How can a small protein settle against a site that mixes oily side chains, charged groups and strands whose backbones need hydrogen-bond partners? Any water it displaces has to be replaced by something chemically suitable, and in the right shape. That is the problem posed here by an isochorismatase family protein from Gammaproteobacteria. The structures and binding effects described are computed estimates, and only experiments could confirm them.

Target sequence: MTRGFTESASPLGHECNEAVHNTRRVLEVFRERSWPIVFTTVAYENASEASVFRQKLPALNVLTTGSHWTELDPRLDRQAHEWVVLKKWASAFFATDLAAHLTELAVDSIVLTGLTTSGCVRATGVDALQHNFRTLVIEECVSDRDKNAHFAALHDLSAKYCDVWPLHRFFSQLQSNVCD

The starting binder, a 71-residue minibinder: MTPKEQYEKYRRENAGRRMELVRLRDPDGKEWFFFPRKSALGAFSGDMSDAEKLEILKEKYPNRQIAALVV

Folding the sequences together gives this model.
């Protein structure tokens, strides 16, 4: 959830205000409990980085290191101690140190939010399973410009890789001592 | 059916295959959170204390931190 994906002025952007707002609500729960929070950003230093991916999706070329588009959306209210992973591709796990850092923190479960549902979210959910993490996707915390791709990706994520919960179930389960 | 309708049908038909978020309290009052598969809760009985359930889940889930990941 960086400005390049949340702002309609970006060639990568679409209207996703509800997903950003709902992600903020989830992050406030994590902050209250001092649970780990990790963000990603996509940024490129030169033309040779992820060249095949950027040739496929030329809109990615706006994500230059230090540009406005690579900044986290300010509505997420990122705190200075909350970690930001620099990635070059769709999955947050691919060619990053994310899995190693989550293992150091004794993480076994992930609550996954972000953009787009069929892009970075789906790719990250697949890799999270492959790194042996139990992953929950929050339905109202993900968005895609293509609504058919969005629901097809939610179906794949729910059926094969992750659990997909509505936001209200996530909040209600935090209040339970034991699930019904 | 549209992809939306297919997803919504899948969700309704598979509601029982979910993970669970479990909150337990130890004797010192410290709260512990686990994110097991629902099937892992089958070892619980109605007579178990939170401390007894906690020992079961600690053994099965030695790495138990929950992280938020925003992509």
């Amino acid at each position: 959830m960086t400005r390049g994906f949340t702002e309609s002025a970006s060639p990568l952007g679409h209207e996703c205000n509800e997903a950003v707002h709902n992600t903020r609500r989830v992050l406030e729960v994590f902050r209250e409990r001092s649970w780990p929070i990790v963000f990603t950003t996509v940024a490129y230093e030169n033309a040779s980085e992820a060249s095949v991916f950027r040739q496929k999706l030329p809109a990615l070329n706006v994500l230059t290191t230090g540009s406005h588009w690579t900044e986290l959306d300010p509505r997420l209210d990122r705190q200075a101690h909350e970690w930001v992973v620099l990635k070059k591709w769709a999955s947050a796990f691919f060619a990053t140190d994310l899995a190693a850092h989550l293992t150091e923190l004794a993480v076994d479960s992930i609550v996954l939010t972000g953009l787009t549902t069929s892009g970075c979210v789906r790719a990250t959910g697949v890799d999270a399973l492959q790194h042996n993490f139990r992953t929950l996707v929050i339905e109202e915390c993900v968005s895609d410009r293509d609504k058919n791709a969005h629901f097809a990706a939610l179906h794949d994520l729910s059926a094969k890789y992750c659990d997909v919960w509505p936001l209200h179930r996530f909040f209600s389960q935090l209040q339970s001592n034991v699930c019904d | 059916m549209t992809p939306k309708e297919q997803y919504e049908k899948y969700r309704r038909e598979n509601a029982g295959r979910r993970m669970e978020l479990v909150r337990l309290r130890d004797p010192d009052g410290k709260e512990w959170f686990f994110f097991p598969r629902k099937s892992a809760l089958g070892a619980f009985s109605g007579d178990m204390s939170d401390a007894e359930k906690l020992e079961i889940l600690k053994e099965k889930y030695p790495n138990r931190q929950i992280a938020a990941l925003v992509v």

In the starting model, the binder's first helix lies against the target's F151, H155 and nearby residues. Its loops and middle strands meet the target around R134, W165 and L174, and its C-terminal strand runs between target strands. Each trial mutates the running best, initially this design, and is compared with it.

Q: What does K4→L, in the binder's first helix, do in trial 1?

A: It is predicted to be neutral and is not kept. Lysine rests against the target's F151, and leucine does the same. The contact probably relies on the hydrocarbon part of the side chain, which both residues offer.

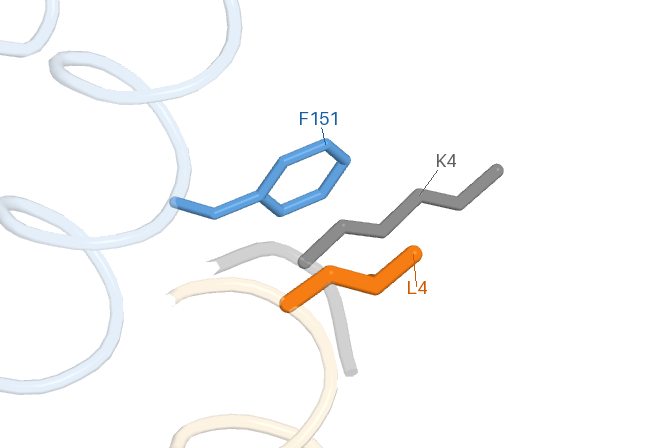
K4→L beside the target's F151, with the old side chain in gray, the new one in orange and target residues in blue. Only one of the repeated predictions is pictured each time, with dashes for its possible hydrogen bonds; the description keeps to bonds found in a majority of the models.

Q: Trial 2 makes R23→K in the binder's first strand. How does it fare?

A: Computed binding stays about level, so the running best is unchanged. Arginine only grazes the target's L174 to N177. Lysine hydrogen-bonds to the backbone of L174 and Q175 and leans on N177, but such bonds near a chain end may be little better than bonds to water.

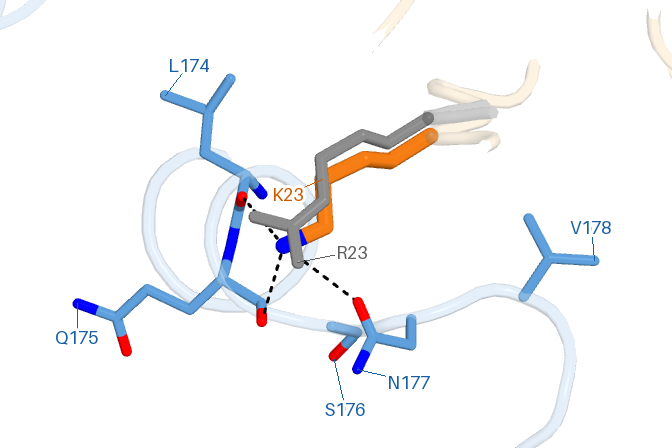
R23→K with the target's residues L174 to V178.

Q: What happens in trial 3, with L69→Y in the binder's C-terminal strand?

A: The mutation is predicted to be strongly deleterious and is dropped. Leucine sits among the target's V38, L98, I110 and L112, with its backbone hydrogen-bonded to V111 and T113. Tyrosine loses those bonds and merely brushes V38, V111 and T113, while the binder's A68 and V71 also lose packing. A rigid, hydroxyl-tipped ring probably cannot fit this nonpolar space without disturbing the strand.

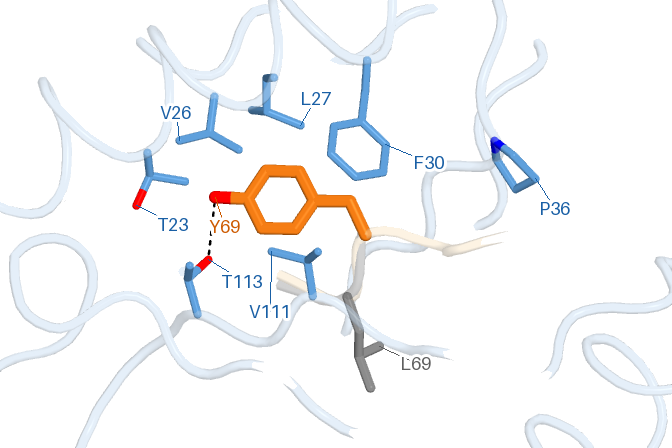
L69→Y with target residues including L27, F30, V111 and T113.

Q: How does F35→D, in a binder loop, perform in trial 4?

A: It underperforms badly in silico and is discarded. Phenylalanine covers the target's S109, L136 and W165, and its backbone bonds to R134. Aspartate keeps no stable contact, and a new salt bridge between the binder's E31 and the target's R33 does not make up the loss. A short, charged side chain is likely a poor cover for this largely nonpolar patch.

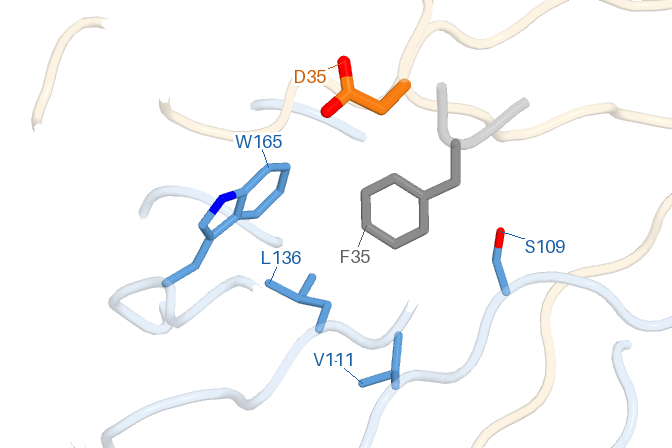
F35→D with the target's S109, V111, L136 and W165.

Q: Trial 5 puts A68→R into the binder's C-terminal strand. What follows?

A: Computed binding goes down sharply, and alanine stays. Its methyl group tucks against the target's F30 and I37. Arginine keeps these contacts and the backbone pairing, reaches the target's V26 and V111, and hydrogen-bonds to T113 and the backbone of T23. The added contacts probably come at the cost of crowding and of burying a charge with no acidic partner.

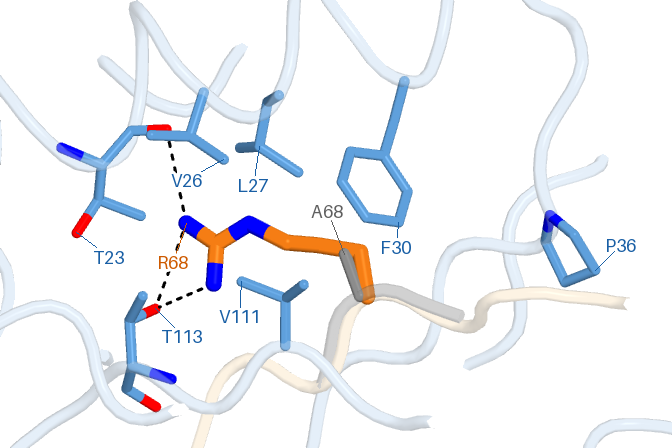
A68→R among target residues including T23, V26, F30, V111 and T113.

Q: What is the effect of Y61→Q, in the loop before that strand, in trial 6?

A: It is predicted to be beneficial and enters the running best. Tyrosine lies against the target's R134, whereas glutamine hydrogen-bonds to D108. The binder's R37 also gains a salt bridge with D108 and a hydrogen bond to the target's N132 backbone, although the binder's M19 loses a backbone bond to D163. The slimmer amide may let a better polar network form around the acid.

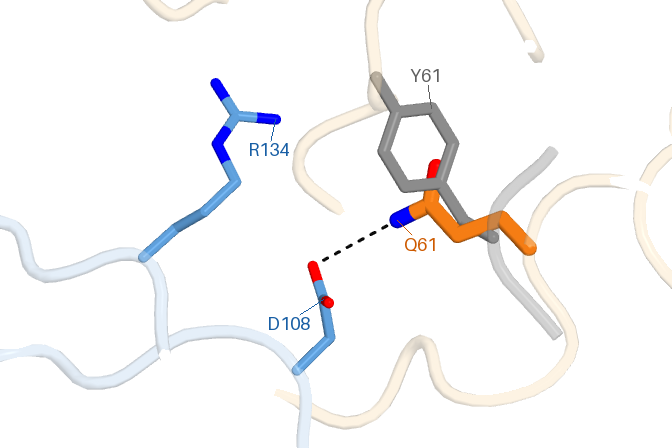
Y61→Q with the target's D108 and R134.

Q: In trial 7, how does the binder loop mutation L21→Y compare?

A: It is disfavored by the calculation and left behind. Leucine contacts the target's Q173 and L174, with a backbone hydrogen bond to Q173. Tyrosine touches W165 and Q173 but gives up L174 and that bond, and the binder's M19 loses its backbone bond to R169. The larger ring seems to shift the loop away from these partners.

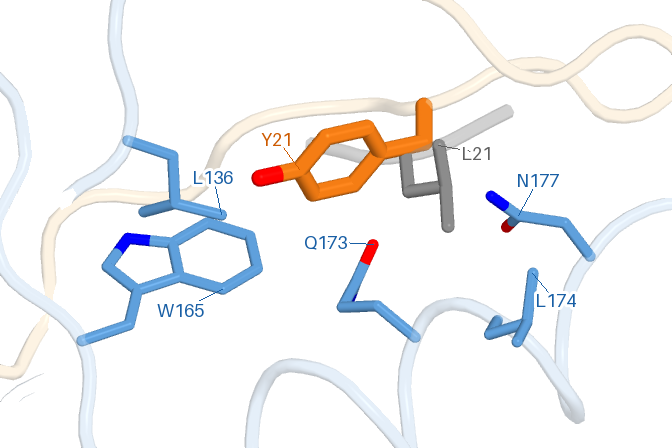
L21→Y with the target's L136, W165, Q173, L174 and N177.

Q: Trial 8 returns to the binder's first helix with K4→E. What is the result?

A: The mutation is expected to hurt, so lysine remains. Glutamate still touches the target's F151 and adds a salt bridge to K147, so the contacts do not explain the decline. Since leucine is tolerated here, the trouble may be the arrival of a negative charge more than the loss of a positive one.

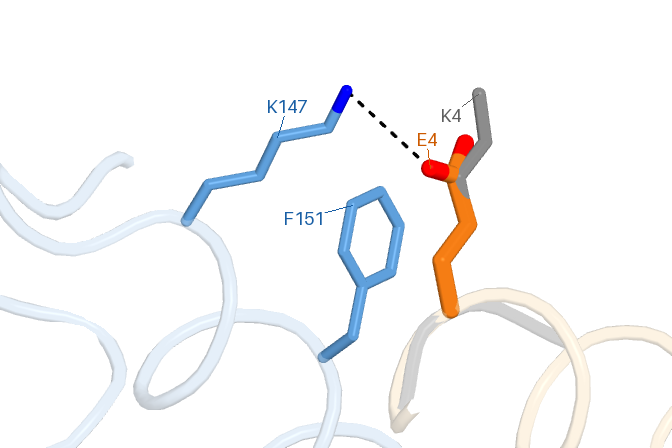
K4→E with the target's K147 and F151.

Q: What does trial 9 show for L24→Y, in the binder's first strand?

A: Computed binding goes down, and the mutation is not adopted. Neither side chain has a lasting contact with the target. Elsewhere, the binder's M19 and F33 gain contacts while its Q65 leaves the target's P36. These shifts offer no clear cause, though tyrosine might sit less well in the binder's own fold.

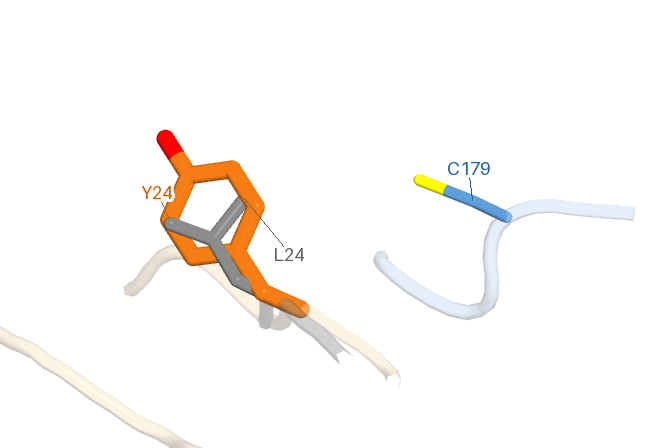
L24→Y with the target's C179.

Q: How is F33→L, in the binder's second strand, judged in trial 10?

A: It underperforms in silico, and phenylalanine is retained. Both residues meet the target's W35 and L174, but with leucine the binder's F35 loses W165 and its I66 loses W35. Leucine's shorter, branched shape may give the surrounding nonpolar cluster less support.

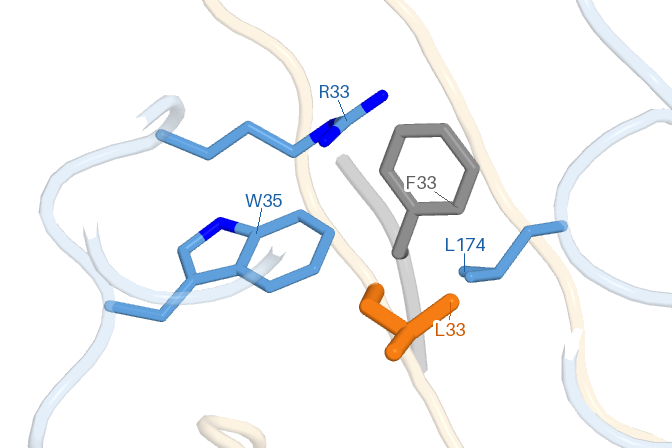
The binder's F33→L with the target's R33, W35 and L174.

Q: Trial 11 introduces R17→Y in the loop after the binder's first helix. How does it do?

A: It is favored by the calculation and joins Y61→Q in the running best. Arginine only skims the target's R169, while tyrosine lies against both R169 and W165. Nearby, the binder's R18 gains a backbone bond to D163, and its M19 trades a backbone bond to R169 for packing on T135 and L136. A neutral ring plausibly suits this spot because it can rest on both tryptophan and arginine without charge repulsion.

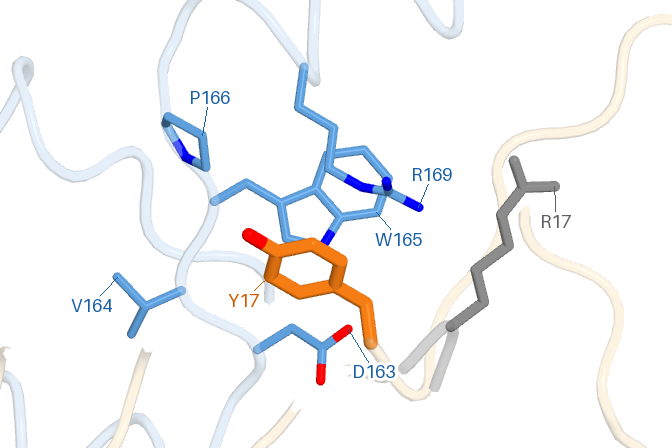
R17→Y with the target's D163, V164, W165, P166 and R169.

Q: What comes of P36→A, in a binder loop, in trial 12?

A: It is predicted to be deleterious and is set aside. The proline's backbone hydrogen-bonds to the target's R134, whereas alanine makes no persistent contact. The binder's F35 loses its own bond to R134, and its M19 leaves T135 and L136, though its E20 gains a salt bridge with R169. Proline's rigidity probably holds the loop's carbonyls toward R134.

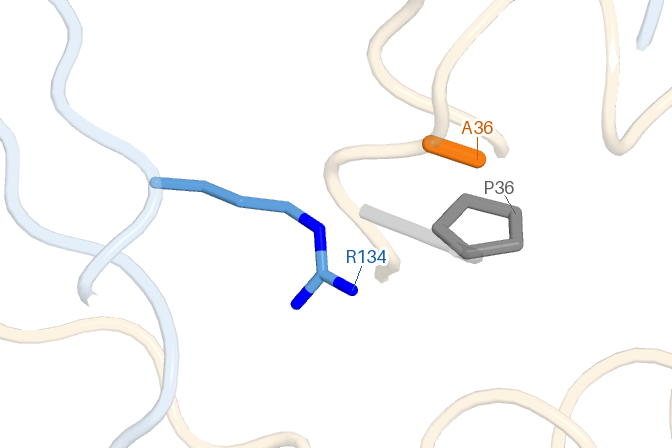
The binder's P36→A with the target's R134.

Q: Where does Y7→Q, in the binder's first helix, lead in trial 13?

A: Computed binding falls steeply, so tyrosine stays. It hydrogen-bonds to the target's E139 and packs against E139, F151, L154 and H155, of which glutamine keeps only H155. The binder's P3 and Y10 also lose packing, and its R11 loses the salt bridge to E139. A large ring here appears to anchor the whole helix.

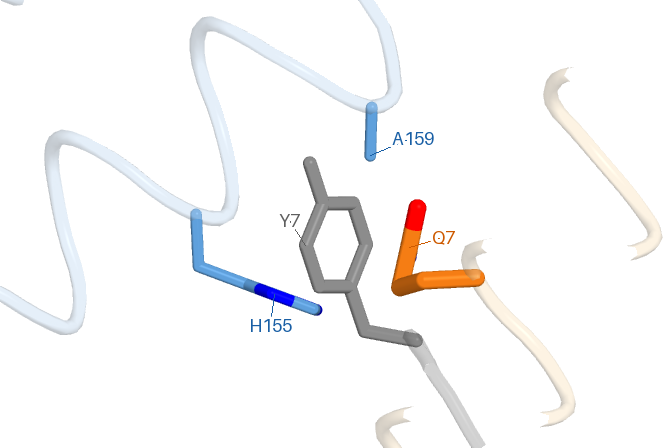
Y7→Q with the target's H155 and A159, the old binder laid onto the new pose.

Q: Trial 14 revisits a binder loop with F35→T. What happens?

A: This is strongly disfavored by the calculation and is not carried forward. Threonine keeps the contact with the target's S109 and the backbone bond to R134, and adds hydrogen bonds to both. However, it loses phenylalanine's contact with W165, and the binder's Y17 comes away from W165 and R169. Together with the aspartate result, this suggests that small polar groups cannot replace the ring's broad nonpolar surface.

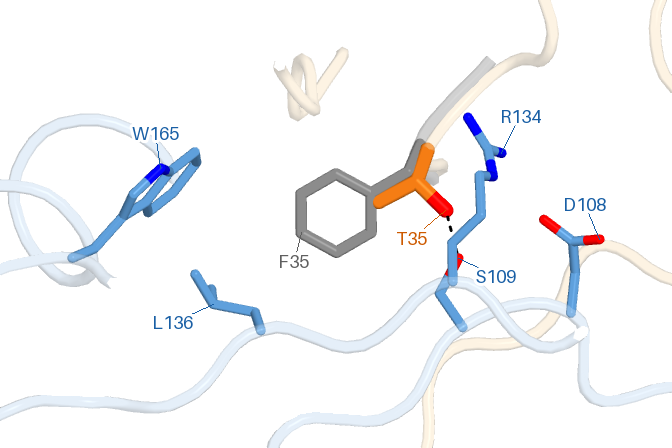
F35→T with the target's D108, S109, R134, L136 and W165.

Q: What does V70→L, in the binder's C-terminal strand, do in trial 15?

A: It is predicted to be neutral, and valine is kept. Both residues contact the target's T23, L27 and F39 and pair with the backbone of V38 and T40. Leucine exchanges contact with the target's M1 for L76. This space seems to accept a slightly larger aliphatic group without rewarding it.

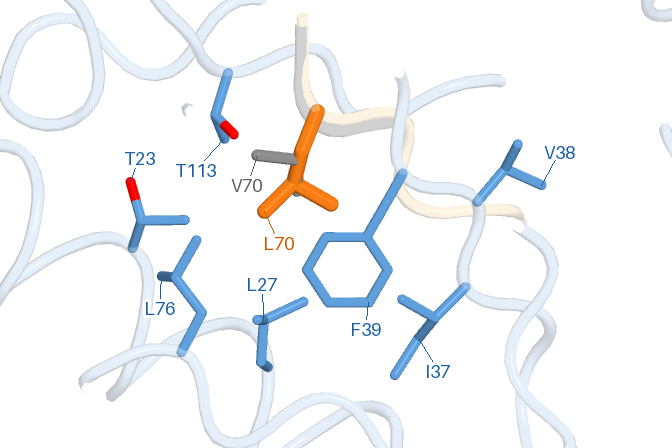
V70→L with target residues including T23, L27, F39 and L76.

Q: How does P62→F, in the loop before that strand, fare in trial 16?

A: It is expected to hurt considerably and is rejected. Proline hardly reaches the target's A106, and phenylalanine finds no steady partner. Yet the binder's N63 loses its packing on A106, its R64 loses a backbone bond to A106, and its R37 loses the bond to N132. Proline likely matters by shaping the loop that leads into the strand.

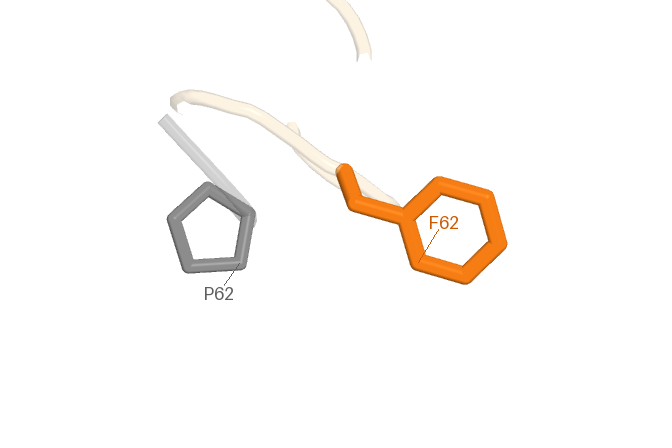
P62→F, with no target residue close enough to be drawn.

Q: Trial 17 tests F33→M in the binder's second strand. What is the outcome?

A: Computed binding is essentially unchanged, and so is the running best. Methionine preserves the contacts with the target's W35 and L174 and also touches the target's R33. Its long, flexible chain may fill the space in a way leucine cannot, so a ring does not seem essential.

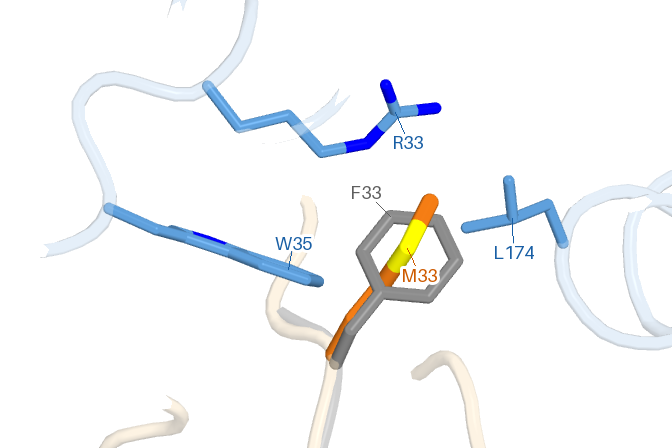
The binder's F33→M with the target's R33, W35 and L174.

Q: What about Y7→W, in the binder's first helix, in trial 18?

A: It performs about equally in silico and is not taken up. Tryptophan reproduces tyrosine's packing and its hydrogen bond to the target's E139, and extends to S158 and V164. Given glutamine's result, the position seems to need a large ring, with little to gain from further bulk.

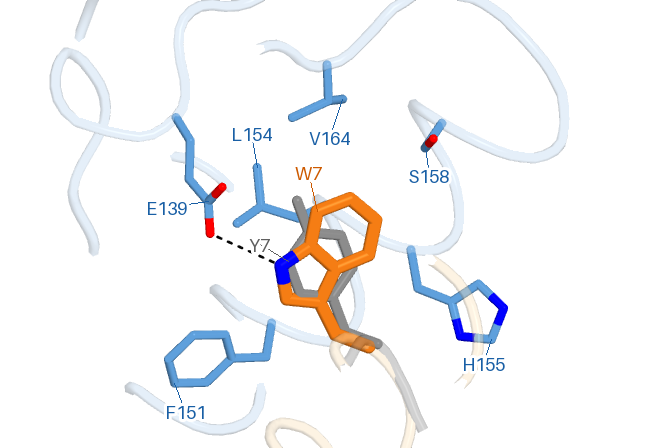
Y7→W with the target's E139, F151, L154, H155, S158 and V164.

Q: Which design is best overall?

A: The one carrying R17→Y/Y61→Q. It far outperforms the starting design in silico, and its interface is predicted with confidence.

Final sequence: MTPKEQYEKYRRENAGYRMELVRLRDPDGKEWFFFPRKSALGAFSGDMSDAEKLEILKEKQPNRQIAALVV

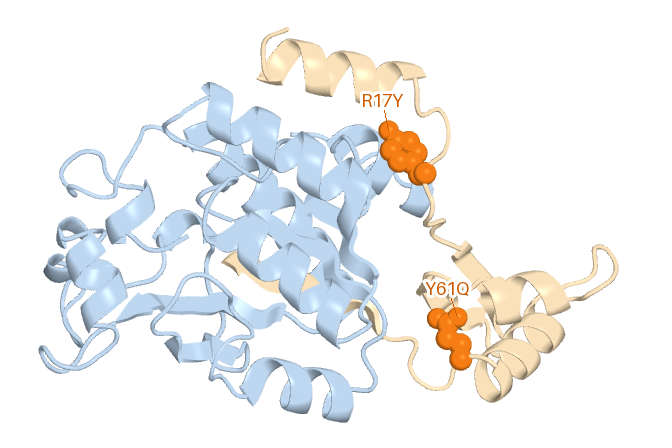
The final complex, with the target in pale blue, the binder in pale orange and the side chains changed by R17→Y/Y61→Q as orange spheres.

Q: What does this target want from a binder?

A: The predictions favor a C-terminal strand, binder residues 65 to 71, that pairs with the target's backbone and presents compact nonpolar side chains: alanine at 68, leucine at 69, and valine or leucine at 70. They also favor aromatic anchors, with tyrosine or tryptophan at binder position 7 against the target's E139 and F151, and the binder's Y17 and F35 against W165. Near the target's L174, leucine suits binder position 21, and phenylalanine or methionine suits 33. The target's D108 is well served by the binder's Q61 and R37.

The calculations argue against bulky polar or charged residues at binder positions 68 and 69, smaller polar ones at 7 and 35, glutamate at 4, tyrosine at 21 or 24, and leucine at 33. They also favor keeping the binder's P36 and P62, which probably shape its loops. An extra hydrogen bond or salt bridge does not by itself raise predicted binding, especially when it comes with a buried charge or lost nonpolar packing.